Side-chain changes in a minibinder against 5-hydroxyisourate hydrolase

Our target is 5-hydroxyisourate hydrolase from Glomeromycetes.

Here is its sequence: MSTSRGPITCHVLDSSRGMPGKNIQVRLELREYSDNFDEQTETWKVVGQTYTNDDGRCPNLVSSDYKITLNNNSNANAIFRITFYTSKYFNELGQKSFYPYVQVIFEITDPNQHYHVPLLISPFSYTTYRGS

And here is the starting minibinder, 85 residues long: SEEKAGAALRLMKFLFELLADEKNQERKNMVRDIAHSFYEEWKASSFWGLIEGAAKQFIKNLDKYVAGKLSKEEFKAWIDEMMAQ

A model of the two together, with the target as the first chain:
Amino acid sequence: MSTSRGPITCHVLDSSRGMPGKNIQVRLELREYSDNFDEQTETWKVVGQTYTNDDGRCPNLVSSDYKITLNNNSNANAIFRITFYTSKYFNELGQKSFYPYVQVIFEITDPNQHYHVPLLISPFSYTTYRGS
Amino acid sequence: SEEKAGAALRLMKFLFELLADEKNQERKNMVRDIAHSFYEEWKASSFWGLIEGAAKQFIKNLDKYVAGKLSKEEFKAWIDEMMAQ
Repeated sequence: MSTSRGPITCHVLDSSRGMPGKNIQVRLELREYSDNFDEQTETWKVVGQTYTNDDGRCPNLVSSDYKITLNNNSNANAIFRITFYTSKYFNELGQKSFYPYVQVIFEITDPNQHYHVPLLISPFSYTTYRGS
Repeated sequence: SEEKAGAALRLMKFLFELLADEKNQERKNMVRDIAHSFYEEWKASSFWGLIEGAAKQFIKNLDKYVAGKLSKEEFKAWIDEMMAQ
């Protein structure tokens, strides 16, 4: 059975229309670690960027062979941020979203699992959870 | 108003699809809670009368499915029939 999805995927559903949120730009970033990191000035490395497909999915937000690397420090987890550029999506539908974009920040403790991030959007609300 | 009702029916199908992919009970419970939240929004809407029968049956089937009292295949069959009307 062929599977081309990476270890971190997402799915955007437009709950206000009951339609996939298609052609939405999605950016995945990994939080950079430093022993002297200023807690007020965190930095992020882009590790994937794509657009949702016709089903509202990003199966290749990162490549299928991307390896989630935990921080080199003991006990360190990988912290990721997904940015969904939802405002442009609603603007093209003639609607104004309360949110300029949506960011979901999450922590990965087991690099061998698959992590799926569904996002249900409307102009004035969003809902997310960790899916399968 | 008919557009909003159609959107709600399509959302029921999407919520089923999210739920059908879940194998973990806690995540099934999360999708159930999301679905119930939309149900309450639908009940308060001006288009409720257009979807009341479908929405009530959807929530009933969803609750049974999460409780292990309705199979995925039975729930999908109902979704397909609802969408085919």

Nothing here is measured; the structures and the effects on binding are all computed predictions.

We begin with L15H, and per the model, binding moves sharply downward from the start, which remains our working design. Leu15, in the binder's first helix, only grazes the target's Leu120, and with histidine the binder cannot be placed reliably. A polar ring may sit poorly at this hydrophobic edge.

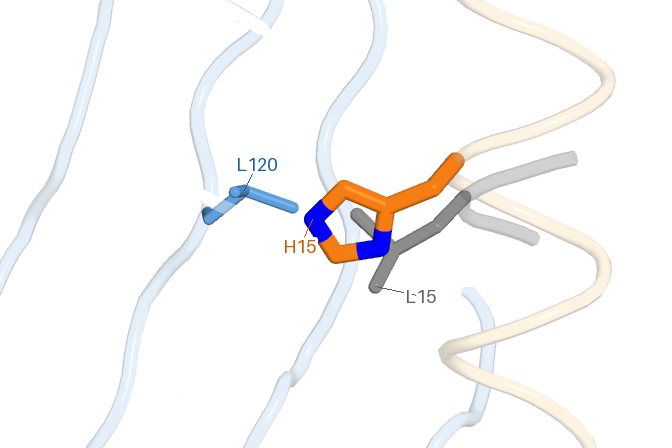
L15H near the target's Leu120, with the old side chain gray, the new one orange and the target residue blue. Throughout, dashed lines are the polar contacts of just the one model drawn; the discussion ignores those that don't recur across predictions.

With R10L and I34V together, predicted binding worsens greatly. In the first helix, Arg10 hydrogen-bonds to the backbone of the target's Arg17 and lies against Gly18 and Met19. In the second, Ile34 rests on the target's Thr127 and Tyr129. The mutant yields no dependable complex, so we cannot apportion the loss.

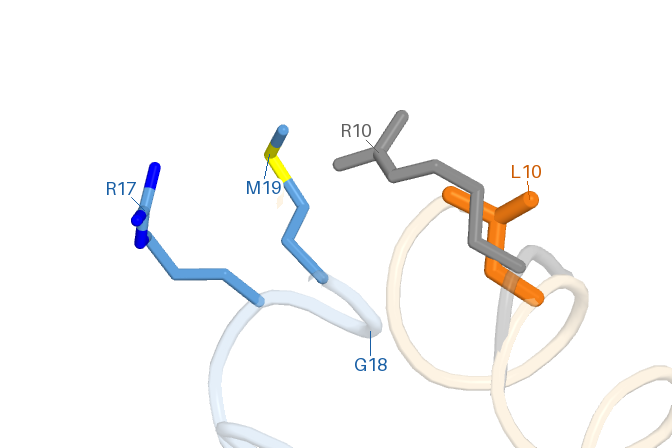
R10L beside the target's Arg17, Gly18 and Met19.

Make R10E and E22I, and the binder is expected to bind far less readily, with its placement uncertain. Glutamate cannot donate Arg10's hydrogen bond. Isoleucine lacks the polar tip of Glu22, a loop residue that touches the target's Gly131 and hydrogen-bonds with Ser132. Either change could matter.

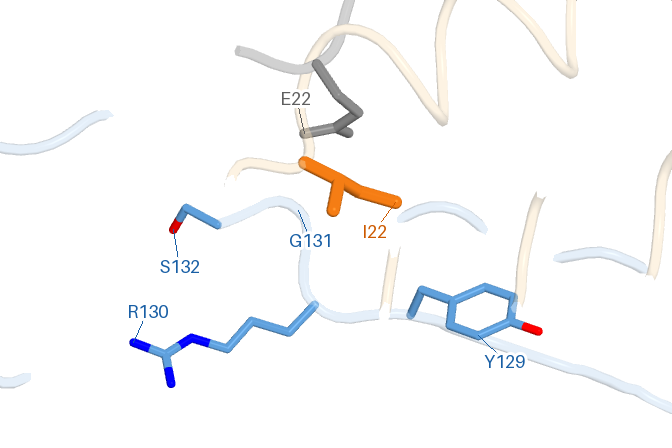
E22I with the target's Tyr129, Arg130, Gly131 and Ser132.

The A7L mutant should, by prediction, bind far less avidly than the working design. Ala7, in the first helix, sits against the target's Arg17. There may be room only for something small, though we have no trustworthy mutant structure to check.

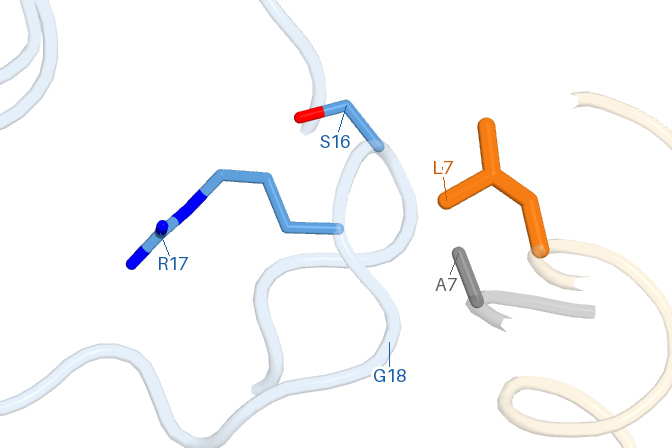
A7L next to the target's Ser16, Arg17 and Gly18.

According to the prediction, the D21E mutant binds far better than the working design. At the end of the first helix, Asp21 scarcely reaches the target's Arg57 and Ser132. Glutamate carries the same charge one carbon farther, apparently just far enough, and forms a salt bridge with Arg57. The binder's Leu18 also gains contact with the target's Leu120. This becomes our working design.

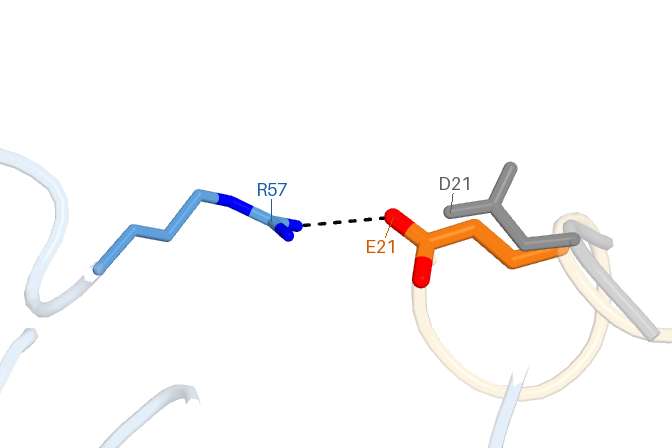
D21E and the target's Arg57.

The L15G mutant is predicted to show weaker binding than this working design. Leu15's light touch on the target's Leu120 goes, as does Leu18's contact there. Together with the histidine result, this suggests that a hydrophobic, helix-friendly residue at position 15 supports the packing around it.

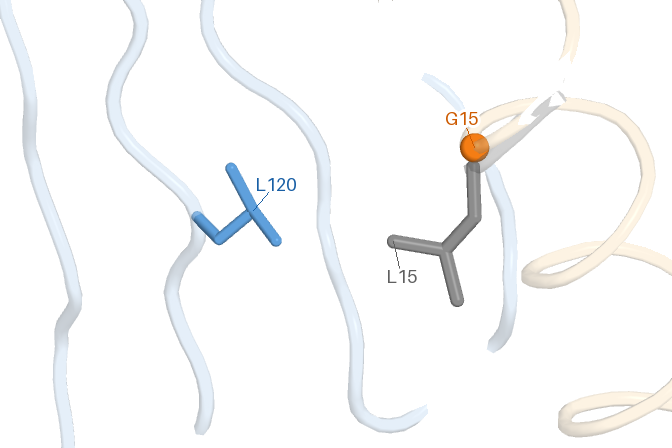
L15G near the target's Leu120.

After R10E and F38N, modelled binding moves steeply downward, and no reliable arrangement emerges. Phe38, in the second helix, normally covers the target's Ser15 and Leu120. We trade that ring for a small amide while reversing the charge at position 10, so neither mutation can be blamed alone.

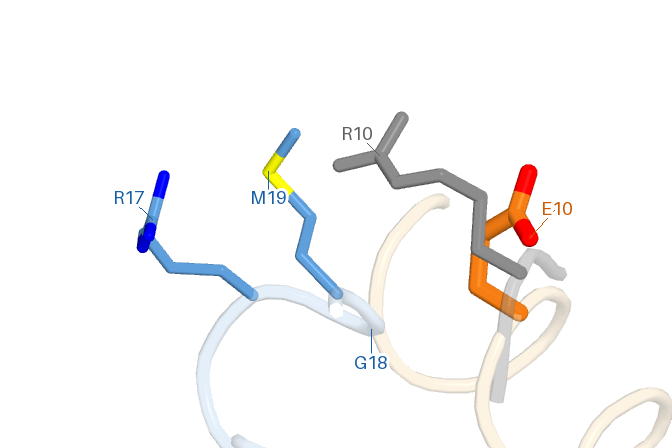
R10E beside the target's Arg17, Gly18 and Met19.

Computed binding with L18I worsens severely. Leu18, in the first helix, lies against the target's Leu120, whereas isoleucine meets Tyr129 instead. The two are equal in size, but isoleucine branches nearer the backbone, so shape seems to matter here.

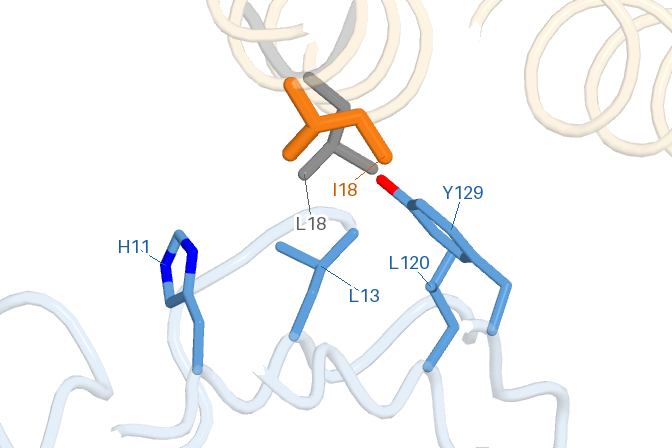
L18I among the target's His11, Leu13, Leu120 and Tyr129.

Put in A7E and I34L, and the binder is predicted to bind much less readily. Glu7 still touches the target's Arg17, but forms no salt bridge despite the opposite charges. Leu34 keeps the target's Thr127 and exchanges Tyr129 for Leu120. The cost could come from bulk at position 7, shifted packing at 34, or both.

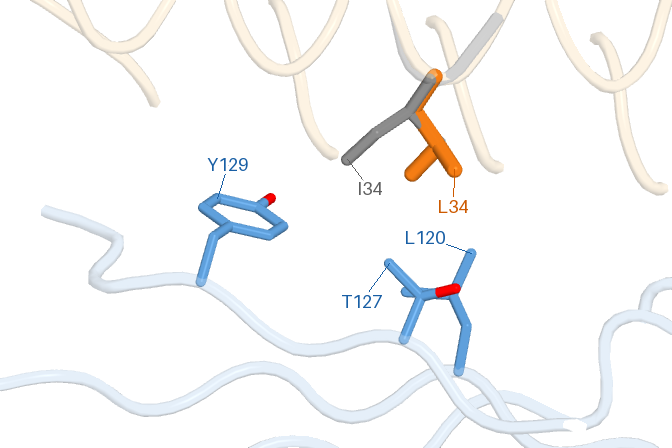
I34L with the target's Leu120, Thr127 and Tyr129.

The L18F mutant should bind less avidly than the working design, the model says. The ring retains the target's Leu120 and also reaches His11 and Leu13, but the binder's Phe14 loses the target's Met19. Perhaps the ring crowds its neighbor. Touching more of the target need not help, and leucine's shape again appears to fit better.

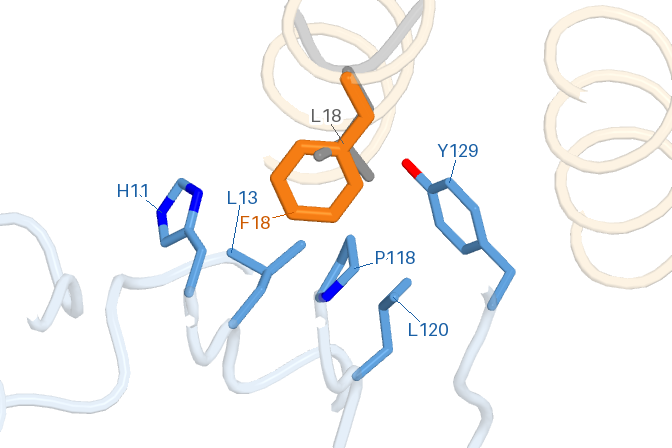
L18F among the target's His11, Leu13, Pro118, Leu120 and Tyr129.

The prediction has I34S binding far worse than the working design. Where isoleucine spans the target's Thr127 and Tyr129, serine merely brushes Thr127. A short polar side chain probably leaves that surface uncovered.

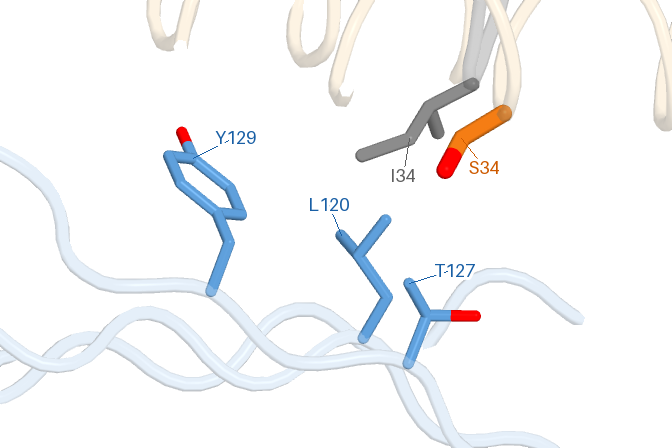
I34S with the target's Leu120, Thr127 and Tyr129.

The F38P mutant is expected to show much weaker binding than the working design. The ring's contacts with the target's Ser15 and Leu120 disappear, and the binder's Leu18 comes off Leu120 too. Proline may also distort the helix.

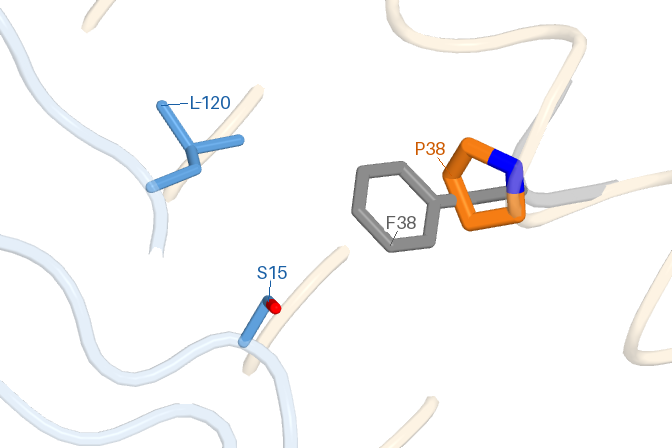
F38P near the target's Ser15 and Leu120.

Per the model, binding after E21R moves downward. The salt bridge is gone, and although Arg21 leans on the target's His116, its positive charge sits near the target's Arg5 and Arg57. The binder's Leu18 again loses Leu120. Reach alone seems insufficient without the complementary charge.

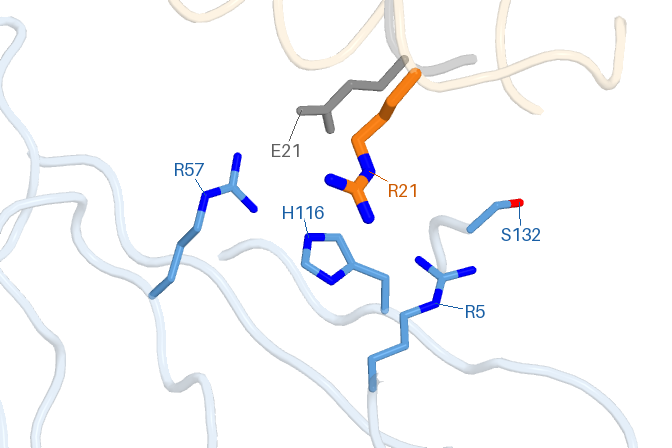
E21R amid the target's Arg5, Arg57, His116 and Ser132.

With F38S, predicted binding worsens drastically. Serine makes no lasting contact, giving up the target's Ser15 and Leu120, and the binder's Leu18 parts from Leu120 as well. Since this happens without proline's backbone constraint, the missing ring is the likely common cause.

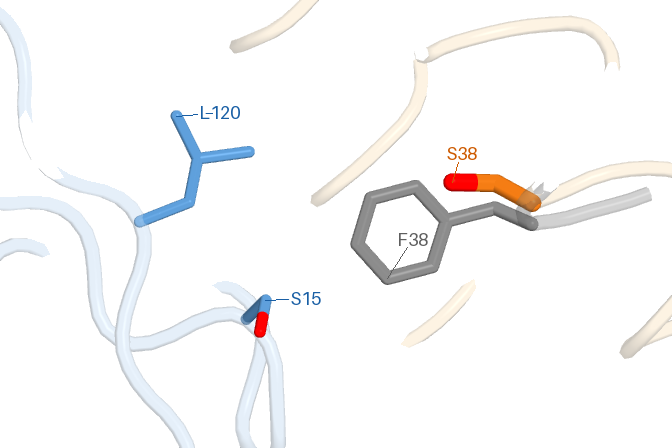
F38S near the target's Ser15 and Leu120.

Introduce R27E, and the binder is computed to bind about as before. Arg27, in the second helix, lies against the target's Arg130 despite their like charges. Glutamate leaves Arg130 for Gly131 and keeps a hydrogen bond to Ser132. The binder's Glu22 and Lys23 also gain hydrogen bonds, to the target's Tyr129 and Ser132 respectively. The contacts don't explain why this brings no benefit, and we keep Arg27.

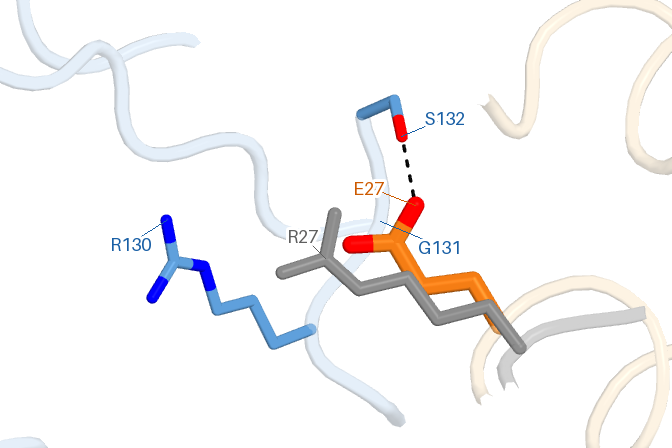
R27E beside the target's Arg130, Gly131 and Ser132.

The F14L mutant should, in the model, bind more avidly than the working design. Phe14, in the first helix, covers the target's Leu13, Gly18, Met19 and Pro20, and leucine keeps all but Pro20. A smaller hydrophobic side chain may settle more comfortably, though the contacts alone don't show why. We carry F14L forward alongside D21E.

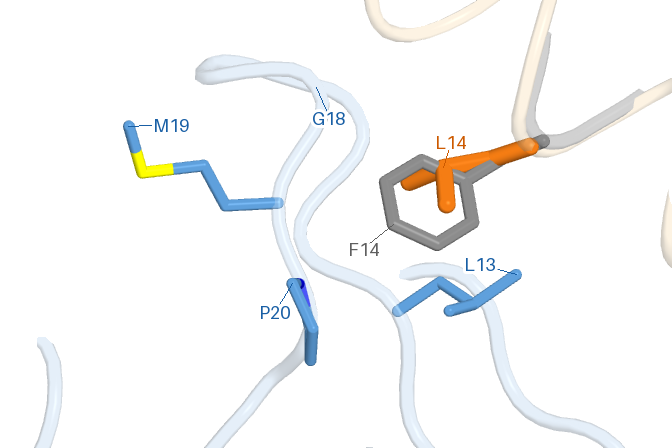
F14L against the target's Leu13, Gly18, Met19 and Pro20.

According to the prediction, the mutant with N24T and M30A binds better than that updated working design. Loop position 24 has no steady target partner before or after, while position 30, in the second helix, still touches the target's Tyr129. The binder's Glu22 now lies against Tyr129 and hydrogen-bonds to it, and the backbone of Lys23 bonds to the target's Ser132. The loop may be settling closer, but neither mutation is isolated, and similar bonds bring no gain with R27E. Both mutations join the working design.

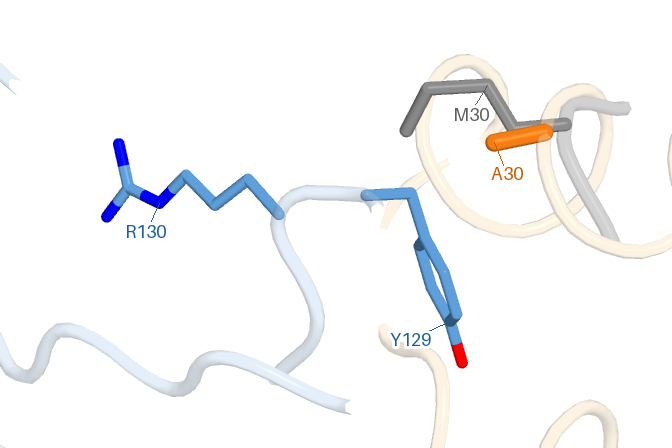
M30A beside the target's Tyr129 and Arg130.

The mutant with E21V and I34L is expected to show weaker binding than the working design. Valine forfeits the salt bridge to the target's Arg57 and only skims Ser132, while Leu34 again shifts from the target's Tyr129 to Leu120. The binder's loop also loses its newly gained contacts. Either mutation could contribute, and we keep neither.

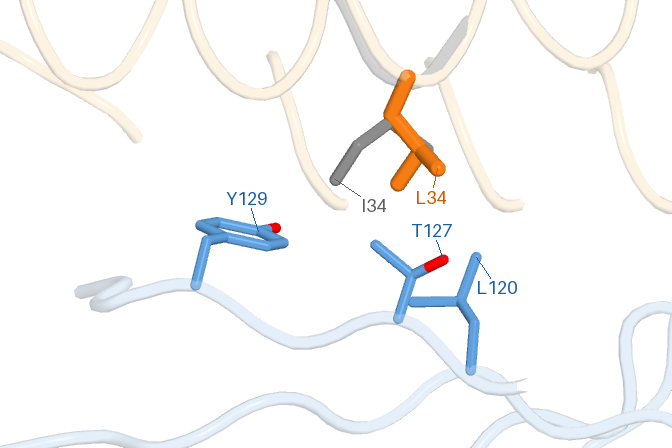
I34L alongside the target's Leu120, Thr127 and Tyr129.

So the best design overall carries F14L, D21E, N24T and M30A. It is predicted to bind far better than the start, and its interface is modelled with confidence.

Here is its sequence: SEEKAGAALRLMKLLFELLAEEKTQERKNAVRDIAHSFYEEWKASSFWGLIEGAAKQFIKNLDKYVAGKLSKEEFKAWIDEMMAQ

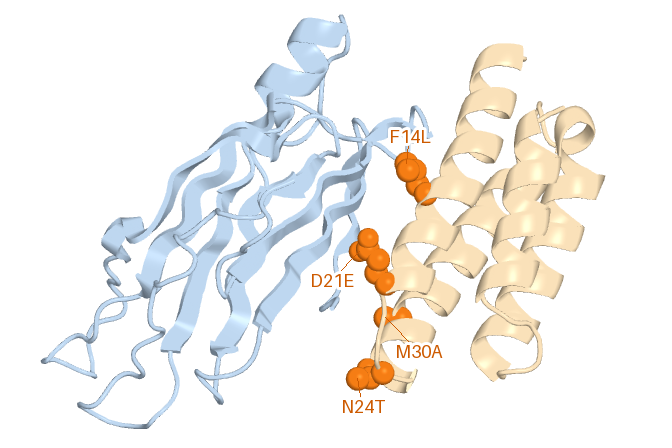
The whole final complex, with the target pale blue, the binder pale orange and the side chains that differ from the start as orange spheres.

What, then, does this target want? The predictions favor well-fitted hydrophobic side chains over its Leu13, Leu120, Thr127 and Tyr129. On the binder, that means leucine at 14 and 18, isoleucine at 34 and phenylalanine at 38, with Leu15 in support. Leu11 and Val31 also touch the target, but are never varied.

Around that center, they favor glutamate at binder position 21, reaching the target's Arg57, and a small alanine at 7 against its Arg17. Thr24 and Ala30 are favored as a pair. The binder's Arg10 and Glu22 supply hydrogen bonds that look worth keeping, though we only see them changed alongside other residues, and position 27 accepts arginine or glutamate.

And they argue against serine at 34, serine or proline at 38, histidine or glycine at 15, extra bulk at 7 and positive charge at 21. At position 18, even isoleucine and phenylalanine are disfavored, so match the shape of a side chain as carefully as its chemistry.